# A minibinder for 2-amino-4-hydroxy-6-hydroxymethyldihydropteridine diphosphokinase from Chloroflexota

Target sequence: MPGHRRSCARVAAPELEDLLSRVTGFLGFGTNVGDRKKNLAQALTILNDRPDLTVLRTSSIYETEPWGLADQSMFLNMVAEIATFIPSGELLARIKKVEQDMGRKVGPRFGPRIIDIDILLLEDQVVDEPNLNVPHVSLHERAFILVPLAELAPELVHPVFGVTIATLAAKVDGRDGVKPLV

Starting binder: DEDIYRILMFIVKILFALLVALKRRRRRNRRRRRRGGGGDRAEEEIEREIAIIEAMLIVIFQALKEIEEQ

A model of the two together, with the target as the first chain:
């Protein structure tokens, strides 16, 4: 079918709009089991190994004490900026498959984990579904997310709270416990 | 075949990163225009570059999709 017209290449055709409705976003990573640096690198490699998602930048790696109960191992935390054209629900499914393939097991919520990957933000999208919240519901309360995120995107505005990531990071409890890994 | 797929994947990664950088540069230039001064020619160049990269991505994604379906 003619996508018509002789000027179709200069006009935003439906396929062009669908493909180029891509978003940038941020994923959070946490690991406290095994070779923690290798776990972070492996997760990034797996995510970047498809054409529909590109890892653009990563924060420094931070070491933090476990959040929650009974976990004695120190976490490494990192944030990555991505570009993707995957809708948020499919992105979540992909992330869950990466966690599963890397050995995340069904178990206690605060037990040892090989890798945790969370969707933090997808530009200004707000998604409120039973199994998916964007921005991440706890983003504003977690220093181990806000510190590395503020490294990458301090001027980014949280689409719900209307304030910058830098502002959230300056106010968050536990900031002193998030230290760059040397 | 497999070599072509790997080359196209590499190109896609570069083009995505470039596209994001160009869209950020466009945003900065729009803020500078509010202060006055020249910038219209630079903004037109950025828009043209963005359009070219977007067109290249469409073609490459279609090619990758066809290879994956074979």

All structures and effects described here are predictions from a model, and none has been checked by experiment.

## The binder's two helices

The first mutant changes K to E at position 13, in the binder's first helix. The starting design has no reliable placement on the target, so K13 has no known partners. Reversing its charge is predicted to be damaging. The mutant is not placed reliably either, leaving no contacts to explain the loss.

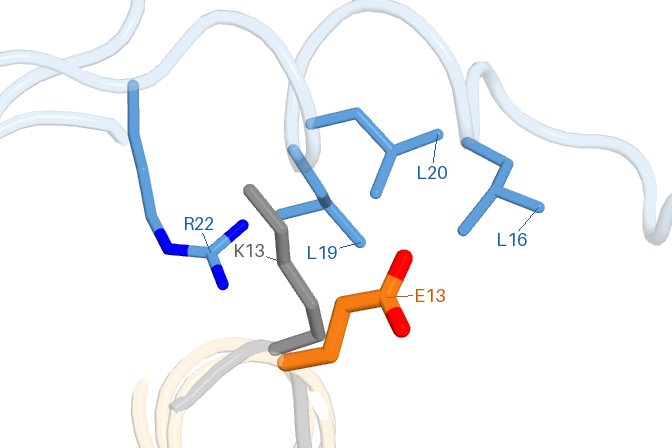
K to E at position 13 near target L16, L19, L20 and R22, with the old binder laid onto the new pose (old side chain gray, new one orange, target residues blue). The close-ups each come from a single predicted structure, whose polar contacts are dashed; the text follows the consensus of the predictions, so the two can differ.

Two first-helix lysines, neither with defined contacts, are replaced together: K to I at position 13 and K to V at position 23. This more hydrophobic mutant is expected to be a weaker binder than the start. Its position remains uncertain, and neither replacement can be singled out.

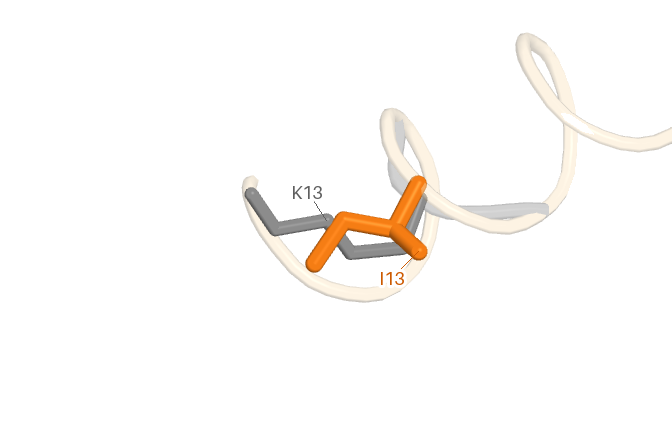
K to I at position 13, with the old binder laid onto the new pose and no target residue close enough to draw.

In the second helix, A to R at position 55 puts a long, charged side chain in place of an alanine with no assignable partner. The replacement is predicted to be tolerated, with no real gain. The binder still finds no definite site, and the start remains the running best.

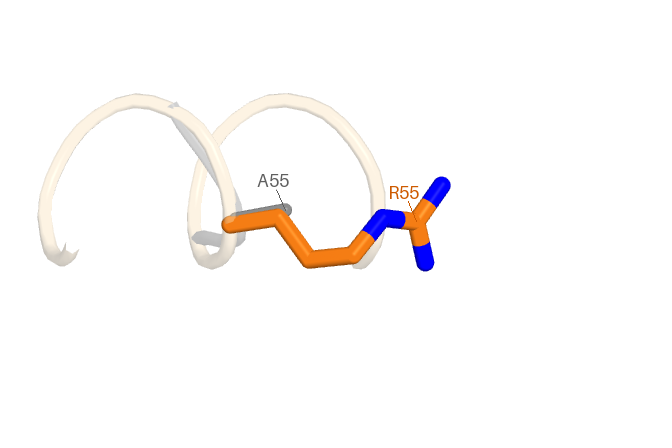
A to R at position 55, with the old binder laid onto the new pose and no target residue within drawing range.

The next mutant combines Y to F at position 5, in the first helix, with L to Q at position 57, in the second. What either original residue touches is unknown. Weaker binding is expected. Losing a leucine could loosen the helical core or an apolar face, but there is no trustworthy complex to judge from.

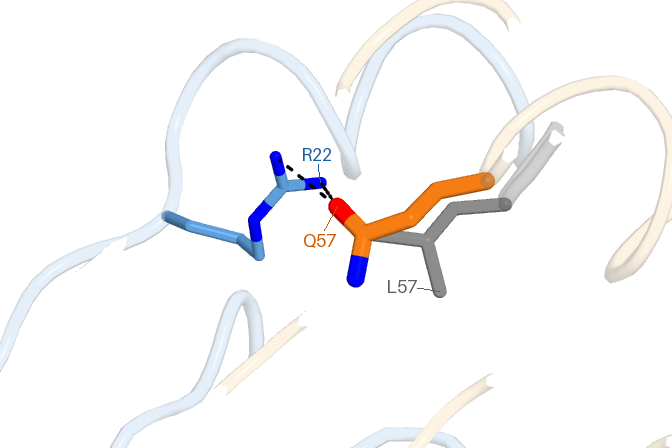
L to Q at position 57, with target R22.

K to L at position 13 exchanges the lysine, still without defined partners, for a hydrophobic residue well suited to helices. This is predicted to be damaging, and the placement stays unresolved. Since both acidic and apolar replacements fare worse, lysine itself may offer something useful here.

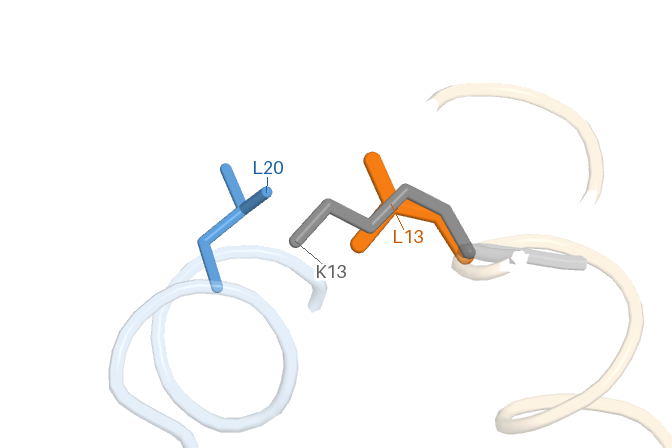
K to L at position 13 near target L20, with the old binder laid onto the new pose.

A to E at position 51 adds an acid to the second helix, where the alanine has no established contacts. The mutant is expected to be a stronger binder and becomes the running best. The complex now has a definable arrangement, yet E51 makes no consistent contact with the target. The benefit may be indirect, and the contacts do not explain it.

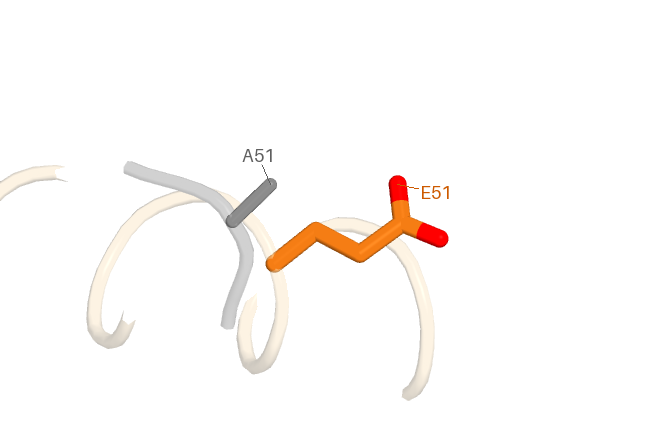
A to E at position 51, with no target residue near enough to show.

## The first helix and the target's loop and strands

With E51 carried forward, the next replacements are K to N at position 13 and F to Q at position 16. In the running best, binder K13 hydrogen-bonds to the backbone of target N48, R50 and L53, where a helix runs into a loop. It also lies against N48 and T54 and hydrogen-bonds to the latter. Binder F16 rests on target D52, T54, A83 and F85.

The pair is predicted to be severely damaging, and the binder loses its defined position. Asparagine is probably too short and lacks the charge to satisfy that cluster of backbone carbonyls, while glutamine gives up an aromatic surface. Either could be responsible.

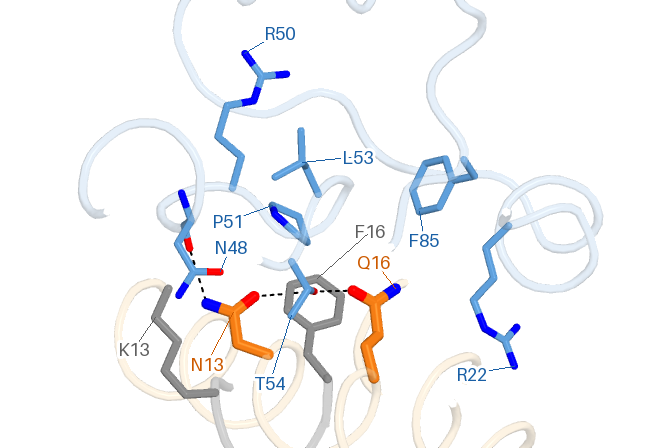
F to Q at position 16 and K to N at position 13, with target residues including N48, R50, L53, T54 and F85.

Binder M9 lies against R50 and P51 in the target's loop, and the next mutant changes M to R at position 9. A weaker binder is expected, with no dependable placement. The likely trouble is a positive charge beside target R50, where methionine offers a flexible, neutral surface.

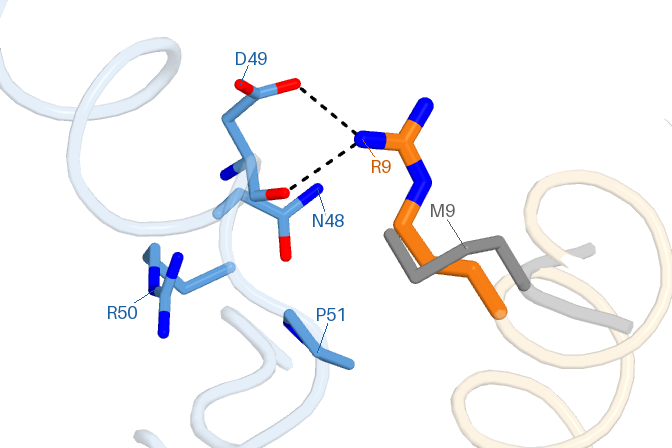
M to R at position 9, beside target N48, D49, R50 and P51.

F to W at position 16 enlarges the ring that sits among target D52, T54, A83 and F85. The replacement is predicted to be highly damaging, and the model can no longer position the binder with confidence. Aromatic character alone is evidently not enough. The site probably fits phenylalanine closely and cannot take the larger indole.

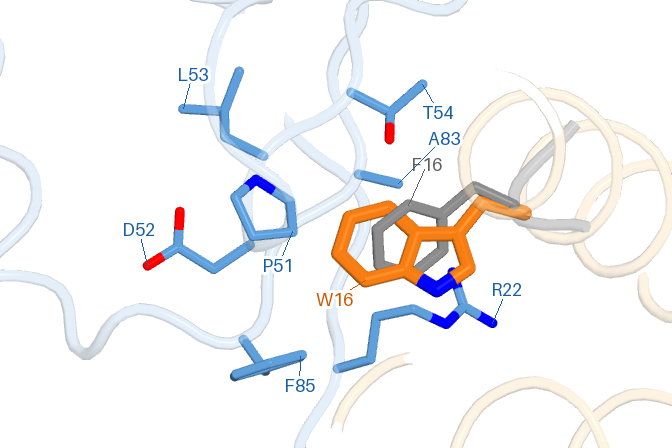
F to W at position 16, among target residues including D52, T54, A83 and F85.

Further along this helix come A to V at position 17 and K to V at position 23. Binder A17 only grazes target L56, while K23 hydrogen-bonds to the backbone of target L20 and leans on target V23. Together the replacements are predicted to be tolerated, without improving on the running best, and they are not kept.

The binder shifts. Its V17 still just brushes target L56, its V23 has no persistent partner, and its E54 leaves target L20. The contacts of K23 therefore seem dispensable, at least in this combination.

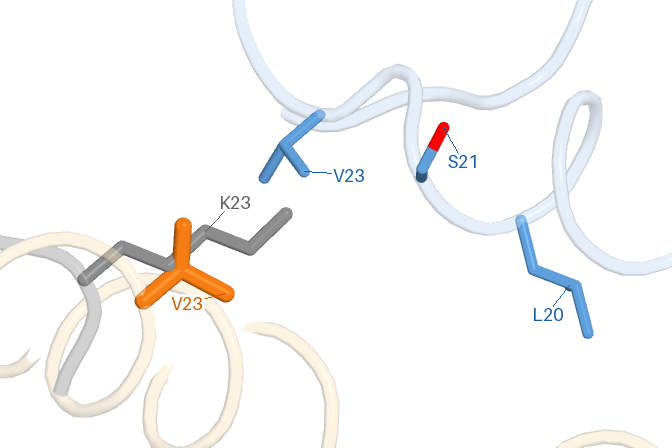
K to V at position 23, beside target L20, S21 and V23.

The following mutant pairs K to L at position 13 with A to L at position 17. The lysine holds the backbone of target N48, R50 and L53, and the alanine sits at the edge of target L56. A much weaker binder is expected, and no clear binding mode survives. Leucine cannot make the lysine's hydrogen bonds, which fits the losses in every mutant at position 13, though crowding at position 17 may contribute.

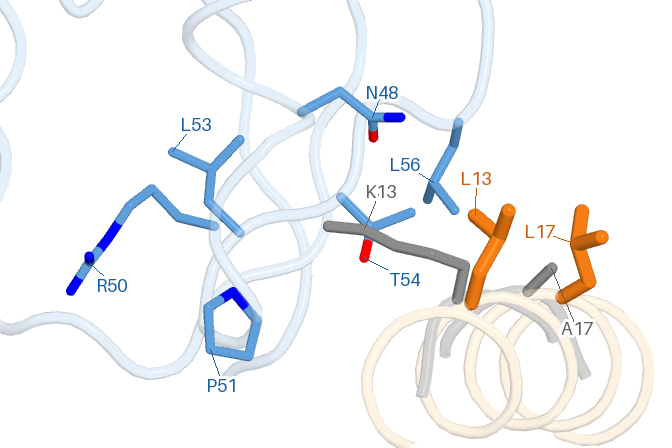
K to L at position 13 and A to L at position 17, with the mutant laid onto the earlier pose near target N48, R50, L53, T54 and L56.

## Contacts along both helices

In the second helix, binder I58 touches L16 in a target helix, and binder L64 touches P51 in the loop. The replacements are I to A at position 58 and L to Q at position 64. They are predicted to be strongly damaging, leaving the binder's location in doubt. One shrinks an apolar contact and the other makes one polar, so the helix plausibly loses its grip at both places.

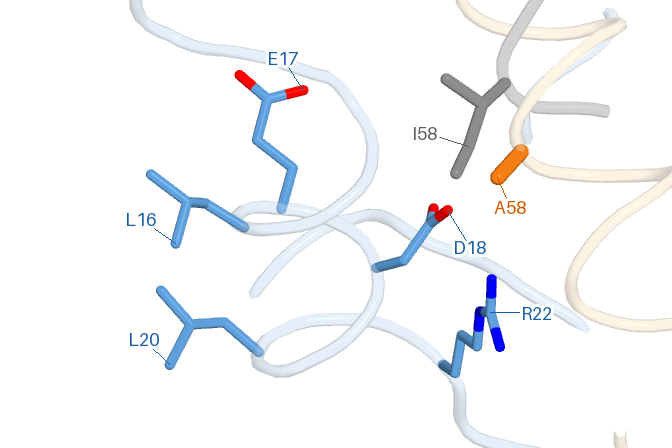
I to A at position 58, with target L16, E17, D18, L20 and R22.

V to T at position 20 and R to E at position 24 alter the part of the first helix that faces the target's strands. Binder V20 lies on target T24 and L56. Binder R24 forms a salt bridge with target E81, though it is also near the like-charged R57. This mutant is expected to bind far more weakly, and it has no convincing placement. A glutamate might suit R57 but would repel E81, and threonine brings a hydroxyl into an apolar contact. Their effects cannot be separated.

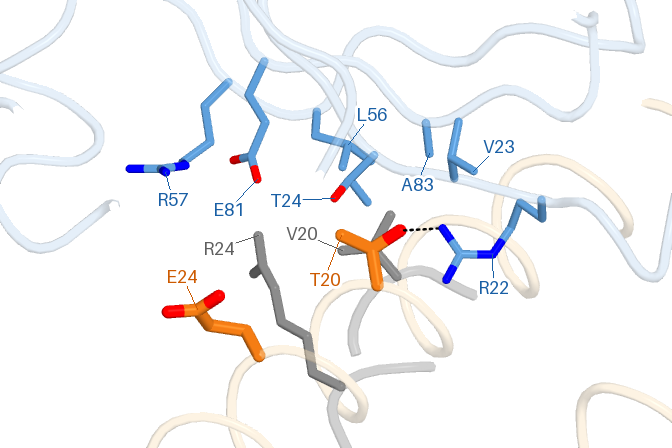
V to T at position 20 and R to E at position 24, with target residues including T24, L56, R57 and E81.

Binder M9 and V12 both meet target P51, with M9 also touching R50. The mutant changes M to W at position 9 and V to L at position 12. The prediction is a large loss of binding, and the complex becomes ill-defined. Both side chains grow while staying hydrophobic, which suggests limited room against this loop.

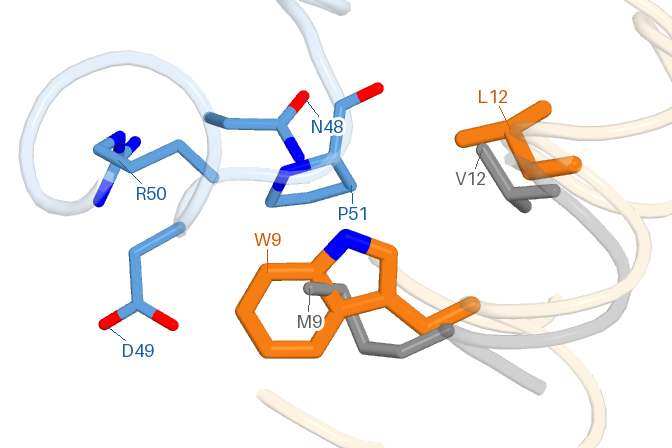
M to W at position 9 and V to L at position 12, beside target N48, D49, R50 and P51.

L to M at position 19 comes together with F to Q at position 61. Binder L19 contacts target V23, and binder F61, in the second helix, spans target P51 and F85. The combination is predicted to be very damaging, and the binder no longer settles in one place. Putting an amide between a proline and a phenylalanine is the more drastic change chemically, but the methionine may share the cost.

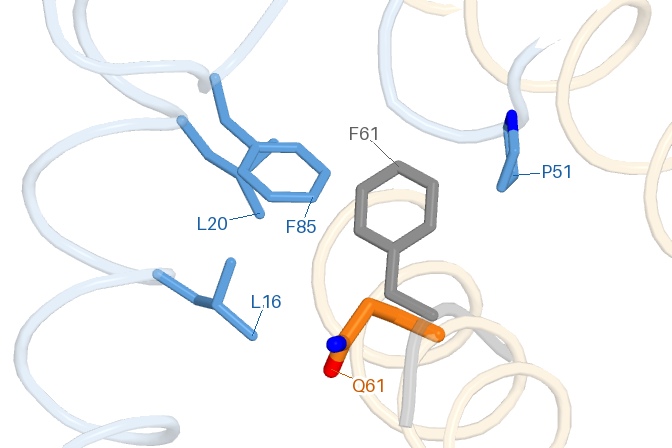
F to Q at position 61, with the mutant laid onto the earlier pose near target L16, L20, P51 and F85.

## The second helix and the surface around target F85

The next mutant carries E to V at position 54 and I to L at position 58. In the running best, binder E54 lies against target L20 and binder I58 against target L16. It is expected to be a much stronger binder, and both replacements enter the running best.

The binder moves so that V54 meets target L16 and F85, while L58 meets target L19 and F85. Binder F16 gains target T84, and binder L19 and I50 both reach target L20. Binder K13 loses its hydrogen bond to target T54, and binder V20 leaves target T24. Taking a carboxylate off a greasy surface probably lets the helix seat better, although the reshaped side chain at position 58 may matter too.

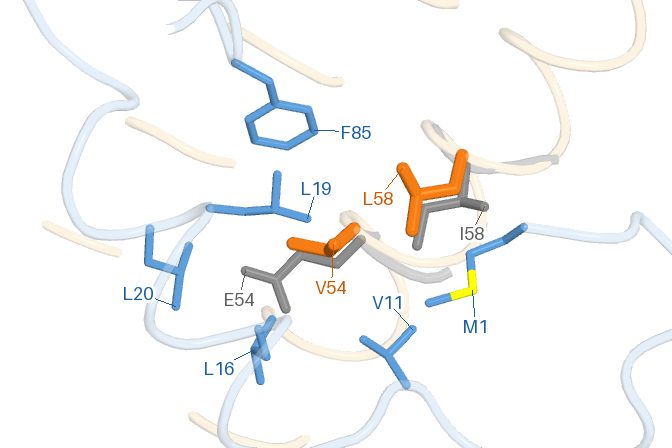
E to V at position 54 and I to L at position 58, with the old binder laid onto the new pose near target residues including L16, L19, L20 and F85.

On this background come A to R at position 55 and F to L at position 61. Binder A55 makes only glancing contact with target V11, and binder F61 now touches target P51, D52 and F85. The pair is predicted to be advantageous and is carried forward.

Binder R55 has no stable partner on the target, while L61 keeps P51 and D52 and gives up F85. A smaller apolar residue may fit better now that V54 and L58 cover F85. The arginine made little difference alone, but that was in the starting design, so the credit cannot be assigned.

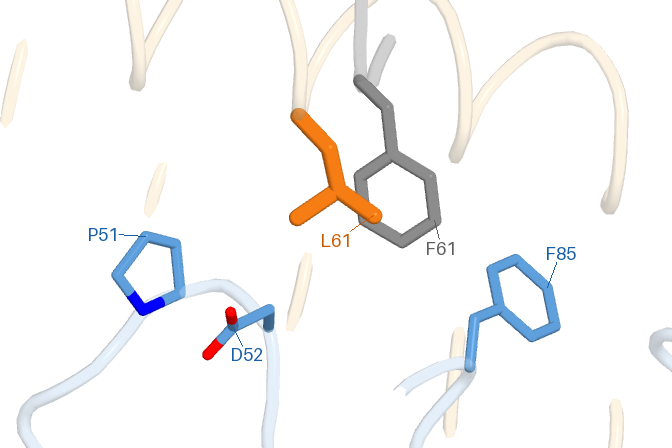
F to L at position 61, with target P51, D52 and F85.

## The whole interface

This last mutant is the best overall, with E51, V54, R55, L58 and L61 replacing the starting residues. It is expected to be a far stronger binder than the start, and its interface is modelled with confidence.

Final binder: DEDIYRILMFIVKILFALLVALKRRRRRNRRRRRRGGGGDRAEEEIEREIEIIVRMLLVILQALKEIEEQ

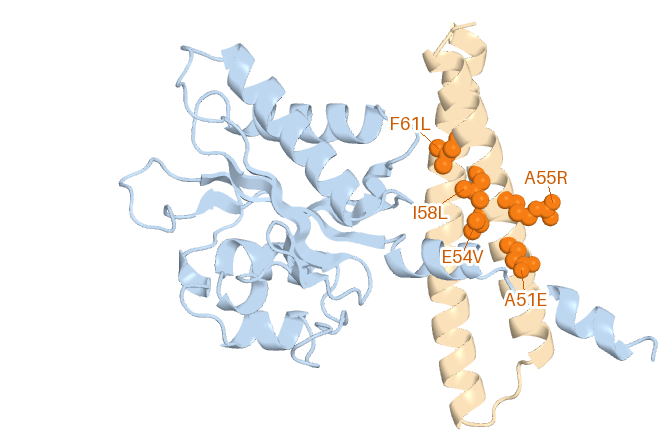
The whole final complex, with the target pale blue, the binder pale orange and the side chains that differ from the start as orange spheres.

In the first helix, the predictions favor lysine at position 13, reaching the backbone of target N48, R50 and L53. They favor phenylalanine at position 16, which ends up against target V23, T54, A83, T84 and F85. Binder M9 covers target D49 to P51, and binder L19 and V20 add apolar contacts with target L20 and L56, respectively.

In the second helix, the predictions favor an aliphatic face. Binder I50, V54, L57 and L58 cover the patch formed by target L16, L19, L20 and F85, while binder L61 and L64 meet target P51. Binder E51 now touches target L16 as well.

Salt bridges line the rim, joining binder K23, R24, R26 and E68 to target E123, E81, E17 and R50, respectively. None is tested in isolation. Like charges remain close between binder R24 and target R57, and between binder E47 and target E17.

The predictions argue against replacing binder K13, enlarging position 16 to tryptophan, or putting arginine at position 9. On the less certain evidence of paired replacements, they also disfavor extra bulk at positions 9 and 12, an acid at 24 or 54, a very small residue at 58, and polar side chains at 16, 20, 61 and 64.